# Fitting a minibinder to a Uma2 family endonuclease

The surface covered by this binder runs along a helical stretch of the target, with arginines at one end and leucines and a phenylalanine farther on. Beside it lie a loop and tryptophans from neighboring parts of the chain. The target is a Uma2 family endonuclease from Archangiaceae, possibly just one domain of it, and the binder is a 73-residue miniprotein that meets it with strands and loops.

Target sequence: MNGSKRKATFADLEAVPPNSVGELVDGELYESPRPAPLQARAASRLGMLLGRPFDLGEKGPGGWVILSKPELHLGSDALVPDLAGWRRERMPEIPHTEAFTLAPDWV

Starting binder: MTETYELEVEGRRFLVVVDREDDETIVVFAELDEDGNALGISALVLDDDGERVFSSSPEKLAELLEEILARIQ

Backbone model:
């Protein structure tokens, strides 16, 4: 008899406390604390440096959507990268949903 | 201090943005097509010793990365 662990689901993800970040990868639930202040600062700086030239087109070409901590639902996986990017033609408008189902072009 | 460069490496054009602070240098860049559109974006975080503490780049740009870094030194 296999004692295999059942696969985690989106319902399990929703049960993660709001003071933590939950992710689903290949049926496994990962729960991590919110980033420390220094890590959060570094992510914000990187987001601005990418967003200005590539999203806003300031001293750069634009043509991208750069988002901070988007919740991505890709098949049965749920990920929350610090940053993600899409070419604008793939995401002409930001969806009014709780999570994104379109795989980013960059993370 | 934030600096912006437009570079050509092996006939390929790049926009490179560098932000230098006390402990870290952040480098973001993209290859540009003939119309000036960003084909892909890349990001690096370097420490005081120049070691990469974070890197995210399309695999096909990995070969040119060292040349790009050398030009912004």
């Amino acid at each position: 008899m296999n004692g295999s662990k059942r696969k985690a689901t989106f319902a399990d993800l929703e049960a993660v406390p709001p003071n933590s970040v939950g992710e689903l990868v290949d049926g496994e639930l990962y729960e991590s604390p919110r980033p420390a202040p220094l890590q959060a600062r570094a992510a914000s700086r990187l987001g601005m440096l990418l967003g200005r030239p590539f999203d806003l087109g300031e001293k750069g070409p634009g043509g991208w959507v750069i988002l901070s901590k988007p919740e991505l639902h890709l098949g049965s996986d749920a990920l929350v990268p610090d940053l993600a990017g899409w070419r604008r033609e793939r995401m002409p408008e930001i969806p009014h949903t709780e999570a994104f189902t379109l795989a980013p072009d960059w993370v | 201090m934030t600096e912006t460069y437009e570079l050509e490496v092996e006939g390929r054009r790049f926009l490179v943005v560098v932000d230098r602070e006390d402990d870290e240098t952040i480098v973001v860049f993209a290859e540009l097509d003939e119309d000036g559109n960003a084909l892909g974006i890349s990001a690096l975080v370097l420490d005081d010793d120049g070691e990469r503490v974070f890197s995210s780049s399309p695999e096909k740009l990995a070969e040119l990365l060292e040349e790009i870094l050398a030009r912004i030194q």

All structures and outcomes here were computed: a predicted interface decided each comparison, and nothing was measured in an assay.

At the outset, the binder's Asp19, Glu21 and Glu24 formed salt bridges with the target's Arg45. Its Ile26 and Val28 lay across the target's leucines, while its Ile41 and Ser56 reached the target's Trp106. A script chose swaps in the binder, each time starting from the best design so far, which we will call the working design.

## The leucines and the aromatic patch

Gly40Ser came out behind the starting design in the prediction. The loop glycine had only grazed the target's Trp64 and Arg87, and serine kept just a faint touch on Trp64. So small a change in contacts explains little, though glycine may have allowed a backbone shape that serine adopts less easily.

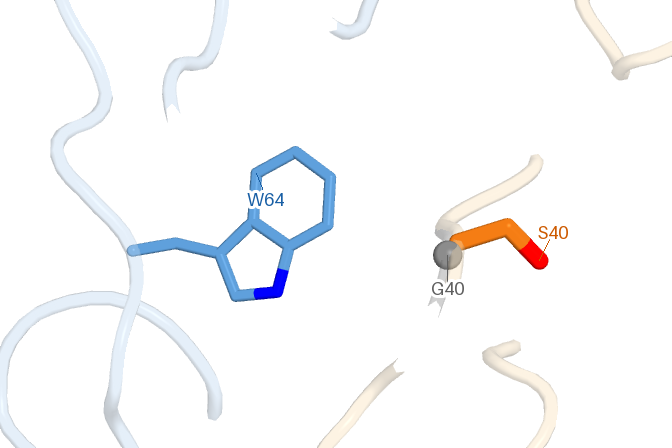
Gly40Ser beside the target's Trp64, with the old side chain in gray, the new one in orange and target residues in blue. The close-ups each come from a single predicted structure, whose polar contacts are dashed; the text goes by what most predictions agree on, which may be fewer bonds.

Val28Ile + Gly36Ala + Ala43Gln ranked worse. On the third strand, Ile28 added the target's Phe54 to valine's contacts with Leu49 and Leu50. Ala36 still only brushed the target's Pro61, and Gln43, on the fourth strand, put a polar group where alanine had met the target's Leu46. Elsewhere, the binder's own Phe54 left Leu46, and its Ser56 lost both packing and a hydrogen bond with the target's Trp106. No single swap could be blamed.

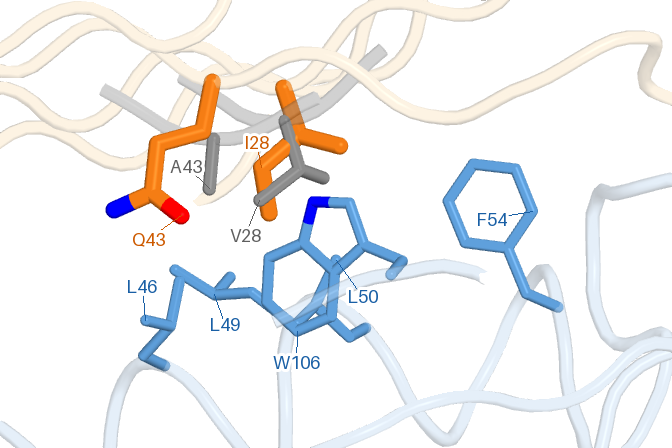
Val28Ile and Ala43Gln with the target's Leu46, Leu49, Leu50, Phe54 and Trp106.

Thr2Ile + Val28Ile underperformed badly in silico. Near the binder's N-terminus, Ile2 settled against the target's Leu49, and Ile28 spread across Leu46, Leu49, Leu50 and Phe54 of the target. However, the binder's Leu39 and Ser56 lost backbone-mediated hydrogen bonds to the target's Arg87 and Val107, respectively. The extra bulk may have nudged the binder out of register.

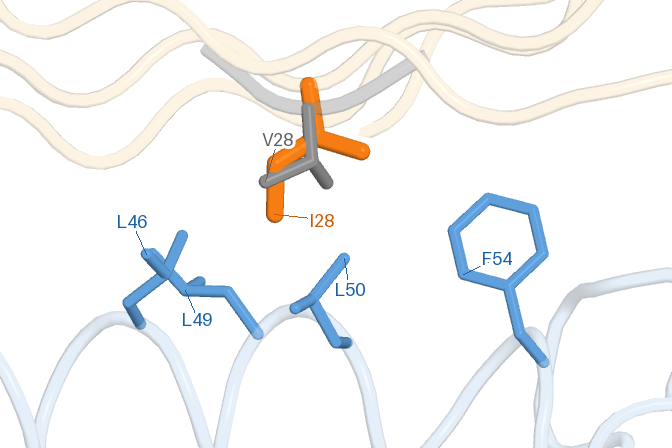
Val28Ile among the target's Leu46, Leu49, Leu50 and Phe54.

Ile41Thr was predicted to impair binding severely. From its loop, isoleucine had nestled among the target's Phe54, Trp64 and Trp106, whereas the threonine design could not be placed with confidence. Threonine is branched like isoleucine but smaller and polar, so it probably filled this aromatic pocket poorly.

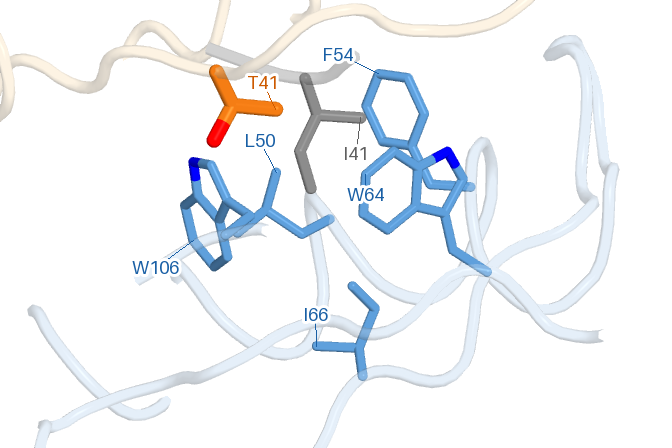
Ile41Thr with the target's Leu50, Phe54, Trp64, Ile66 and Trp106.

## The Lys59 loop and its neighbors

Val17His came out ahead in the prediction. On the second strand, valine had hardly reached the target's Leu49 and Pro53. Histidine rested against Pro53 and Lys59 of the target and hydrogen-bonded to the Lys59 backbone. Its flat ring can pack and make a directed polar contact at once, which likely suited this edge of the site. The binder's Val28 also gained the target's Phe54, while its Ala38 lost that contact. His17 entered the working design.

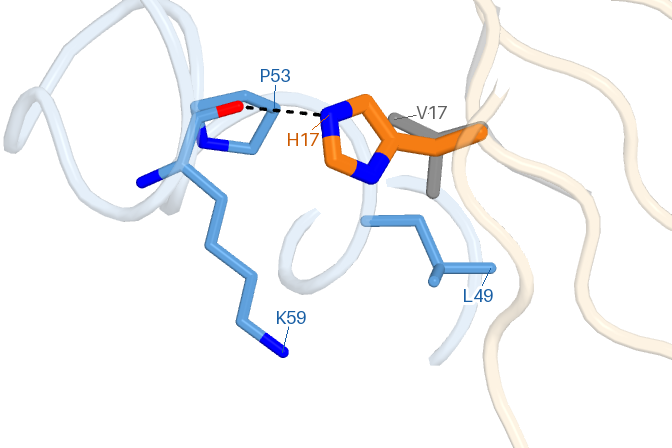
Val17His with the target's Leu49, Pro53 and Lys59.

Glu24Gln + Ile41Asn ranked far worse, with no dependable binding arrangement. Both swaps were in loops: one removed the charge that paired with the target's Arg45, and the other put an amide in the aromatic pocket. The threonine result made position 41 a plausible culprit, but their effects were not separated.

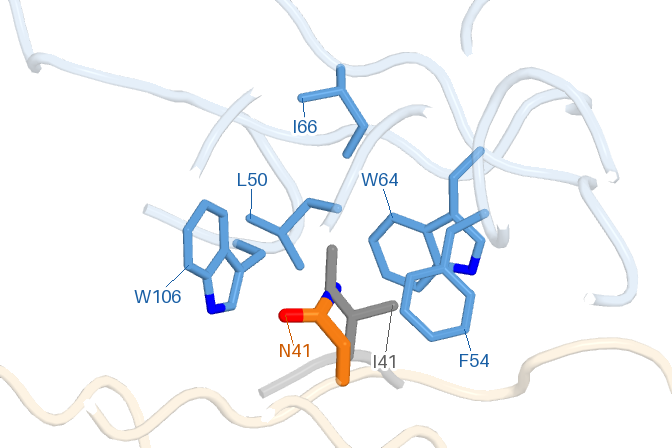
Ile41Asn, overlaid on the earlier design's pose, with the target's Leu50, Phe54, Trp64, Ile66 and Trp106.

Thr2Trp + Leu32Met was predicted to be harmful. Where threonine had skimmed the target's Leu49, tryptophan lay against Leu49, Arg52 and Lys59. Met32, on the third strand, firmed up a marginal contact with the target's Pro61. Meanwhile, the binder's Glu24 lost its salt bridge to the target's Arg45, and its Ser56 lost a backbone hydrogen bond to the target's Trp106. New packing at the rim apparently did not repay those losses.

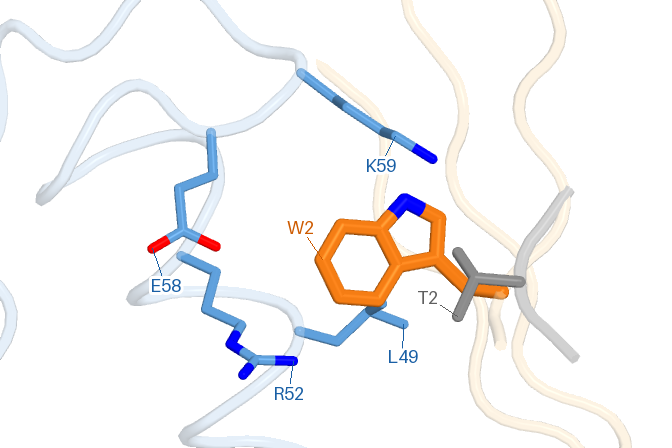
Thr2Trp with the target's Leu49, Arg52, Glu58 and Lys59.

Val28Trp + Ala38Trp fell far behind in the prediction and left the binder's position uncertain. Val28 had sat against the target's Leu49, Leu50 and Phe54, and Ala38, in a loop, had made a backbone hydrogen bond to the target's Trp64. A large indole at either position could have crowded these close approaches.

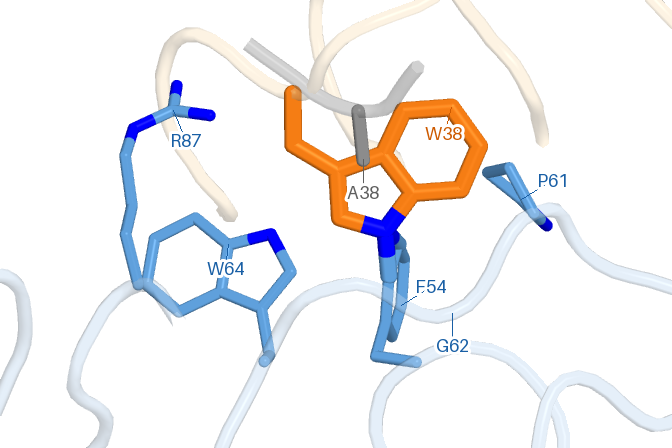
Ala38Trp with the target's Phe54, Pro61, Gly62, Trp64 and Arg87.

## The arginine end

Asp19Glu + Glu21Phe + Asp22Leu ranked much worse. Glu19, on the second strand, stayed on the target's Leu49 but lacked aspartate's salt bridge to Arg45. In the following loop, Phe21 leaned on Arg45 in place of a backbone hydrogen bond, and Leu22 gave up a salt bridge to the target's Arg41 without finding another steady partner. The binder's Asp23 took over pairing with both arginines, but the net loss of negative charge may have been costly.

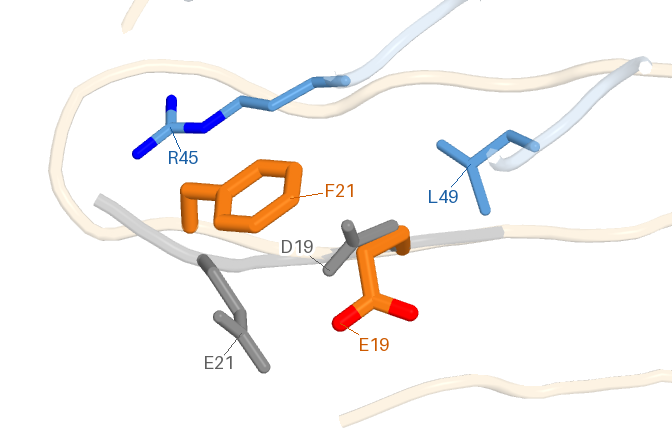
Asp19Glu and Glu21Phe with the target's Arg45 and Leu49.

Thr4Ile + Glu21Leu was predicted to improve binding. On the first strand, threonine had no steady partner, while isoleucine reached the target's Lys59. Leu21 traded a backbone hydrogen bond for packing against the target's Arg45. Lysine and arginine have hydrocarbon stems beneath their charged tips, so either swap could have helped by covering one. The binder's acids also rearranged: Asp19 released Arg45, Asp22 moved to it from the target's Arg41, and Asp23 engaged both. The two swaps were carried forward.

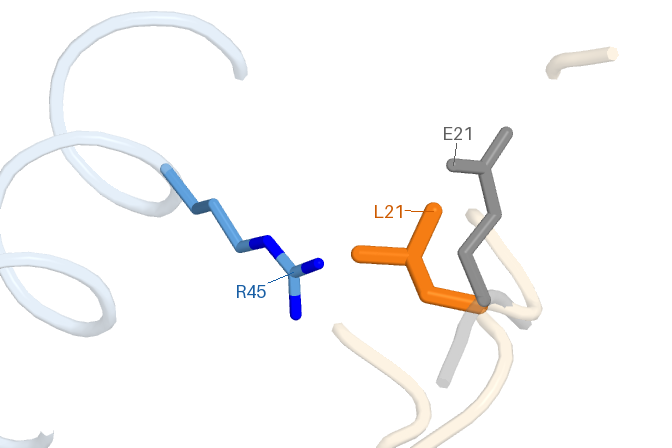
Glu21Leu beside the target's Arg45.

## Returning to the Lys59 loop

His17Ile + Gly36Asn + Ser56Asn underperformed by a wide margin in silico. Ile17 touched the target's Leu49, Pro53 and Phe54 but lost Lys59, including the hydrogen bond. Asn36 remained barely in contact with the target's Pro61. On the fifth strand, Asn56 kept serine's bond to the backbone of the target's Val107 but none of its interactions with Trp106. Either loss could have mattered.

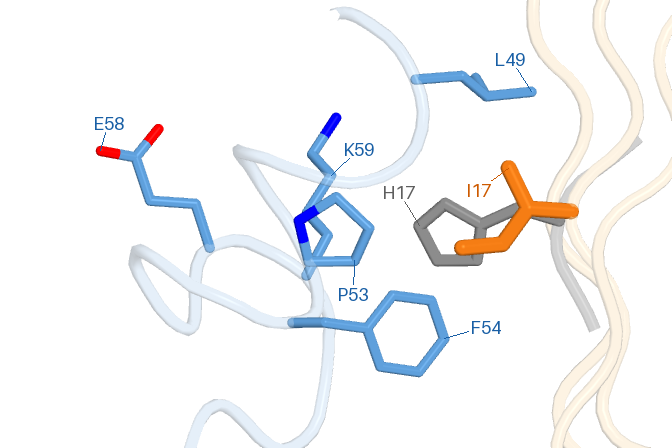
His17Ile with the target's Leu49, Pro53, Phe54, Glu58 and Lys59.

His17Lys was predicted to be very harmful, and the complex no longer had a reliable pose. A flexible, positively charged chain had replaced the ring that lay on the target's Pro53 and bonded to its Lys59 backbone. Repulsion from Lys59 and loss of the ring's shape were both plausible causes.

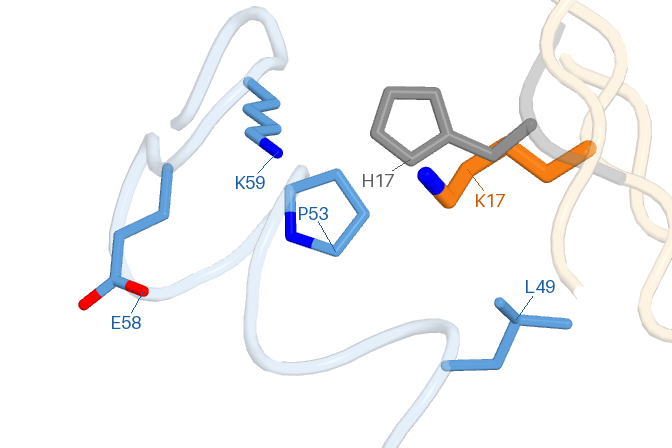
His17Lys with the target's Leu49, Pro53, Glu58 and Lys59.

## Across the arginines and the aromatic patch

Leu21Tyr + Asp23Glu + Ile41Leu outperformed the working design in silico. Tyr21 continued to cover the target's Arg45, and its neighbor in the loop, Glu23, preserved the salt bridges to Arg41 and Arg45. Leu41 retained the target's Phe54, Trp64 and Trp106 and added a backbone hydrogen bond to Trp106. The binder's His17 and Ile26 also gained packing on the target's Leu49 and Leu46, respectively, though its Asp22 let go of Arg45. Each swap kept its predecessor's role, perhaps with a better fit. All three joined the working design, with the credit undivided.

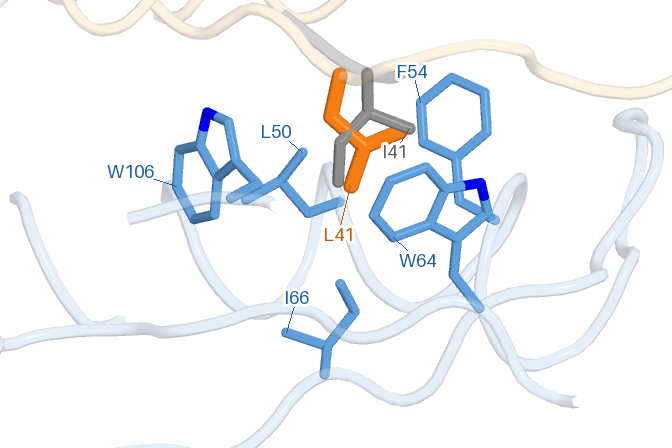
Ile41Leu with the target's Leu50, Phe54, Trp64, Ile66 and Trp106.

Ala30Gly ranked worse. This third-strand alanine had pressed against the target's Phe54, which glycine scarcely reached. The binder's Val28 lost Phe54 too, and its His17 and Glu24 lost some packing. The methyl group probably filled a small gap, and glycine may also have loosened the strand.

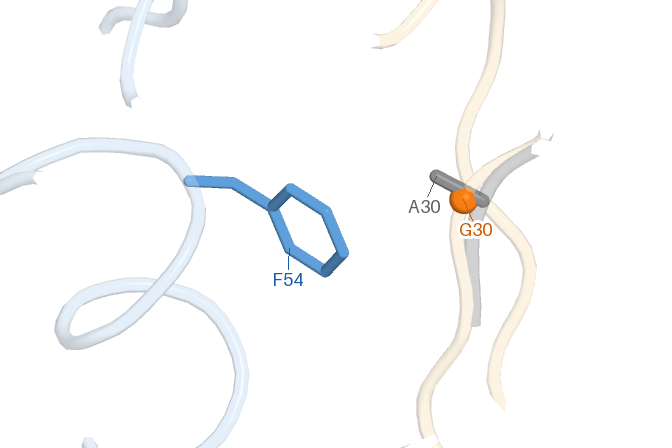
Ala30Gly beside the target's Phe54.

Tyr21Asp + Ser42Gly came out behind in the prediction. Asp21 exchanged packing on the target's Arg45 for salt bridges to Arg41 and Arg45. The binder's Asp19 regained its bridge to Arg45 as Glu23 lost its own. Gly42, on the fourth strand, only grazed the target's Leu50 and Trp106, as serine had. Another acid may have been worth less than covering the arginine, although a more flexible strand could also explain the result.

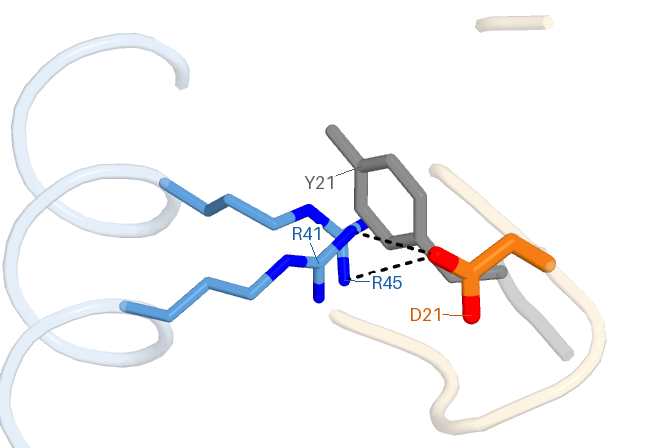
Tyr21Asp with the target's Arg41 and Arg45.

Leu41Tyr was predicted to weaken binding sharply, with no trustworthy placement of the binder. Leucine had fitted among the target's Phe54, Trp64 and Trp106. Tyrosine is longer, more rigid and tipped with a hydroxyl, and was probably too much for that space.

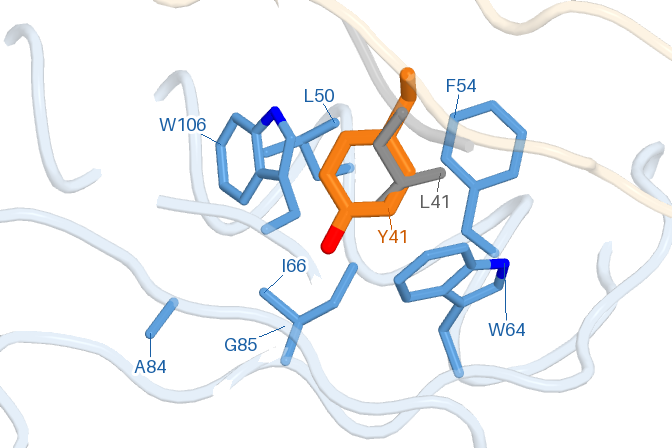
Leu41Tyr with the target's Leu50, Phe54, Trp64, Ile66 and Trp106.

Phe29Pro + Leu39Ala underperformed in silico. On the third strand, proline lost phenylalanine's faint contact with the target's Phe54. In the loop, Ala39 no longer made the backbone hydrogen bond to the target's Arg87, and the binder's Leu41 lost its bond to the target's Trp106. Alanine has the same backbone groups as leucine, so a local shift seemed likely, perhaps because proline disturbed the sheet.

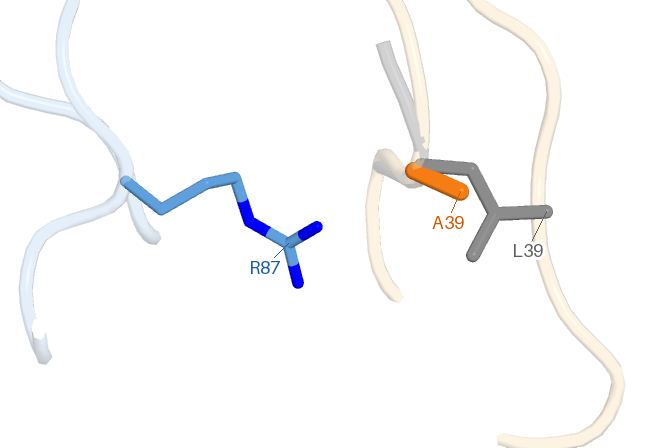
Leu39Ala beside the target's Arg87.

## The whole interface

The best design carried Thr4Ile + Val17His + Glu21Tyr + Asp23Glu + Ile41Leu. It ranked far better than the start, and its predicted interface was confident.

Final binder: MTEIYELEVEGRRFLVHVDRYDEETIVVFAELDEDGNALGLSALVLDDDGERVFSSSPEKLAELLEEILARIQ

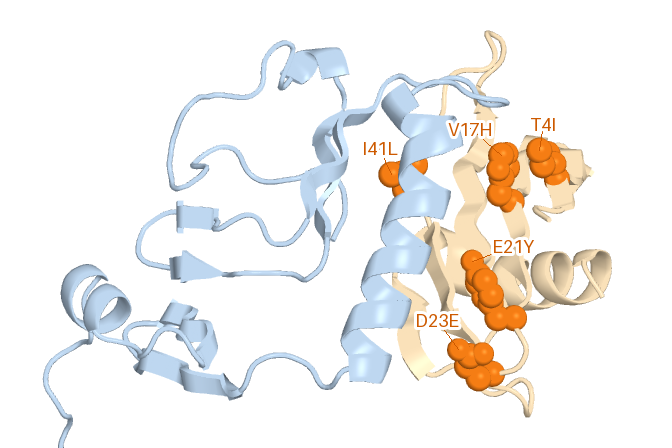
The final complex, with the target in pale blue, the binder in pale orange and the side chains that differ from the start as orange spheres.

The predictions favored a medium-sized aliphatic side chain, leucine or isoleucine, at binder position 41, among the target's Phe54, Trp64 and Trp106. Threonine and tyrosine each ranked far worse there. At binder position 17 they favored histidine, which offered both packing and a hydrogen bond at the target's Lys59 loop, over valine or lysine.

Across the target's leucines and Phe54, the preferred designs kept the binder's compact, nonpolar Ile26, Val28 and Ala30. At the target's arginines, they combined acids at binder positions 23 and 24 with leucine or tyrosine at 21. They also had Ile4 on the target's Lys59 and Ser56 against its Trp106. These preferences were less certain, because of this group only Ala30 was swapped alone.

The predictions argued against glycine at binder position 30 and serine at 40 and, more tentatively, against extra bulk at 2, 28 or 38 and proline at 29. Overall, they favored a close fit that preserved the hydrogen bonds to the target's Trp64, Arg87, Trp106 and Val107 over simply adding more contact.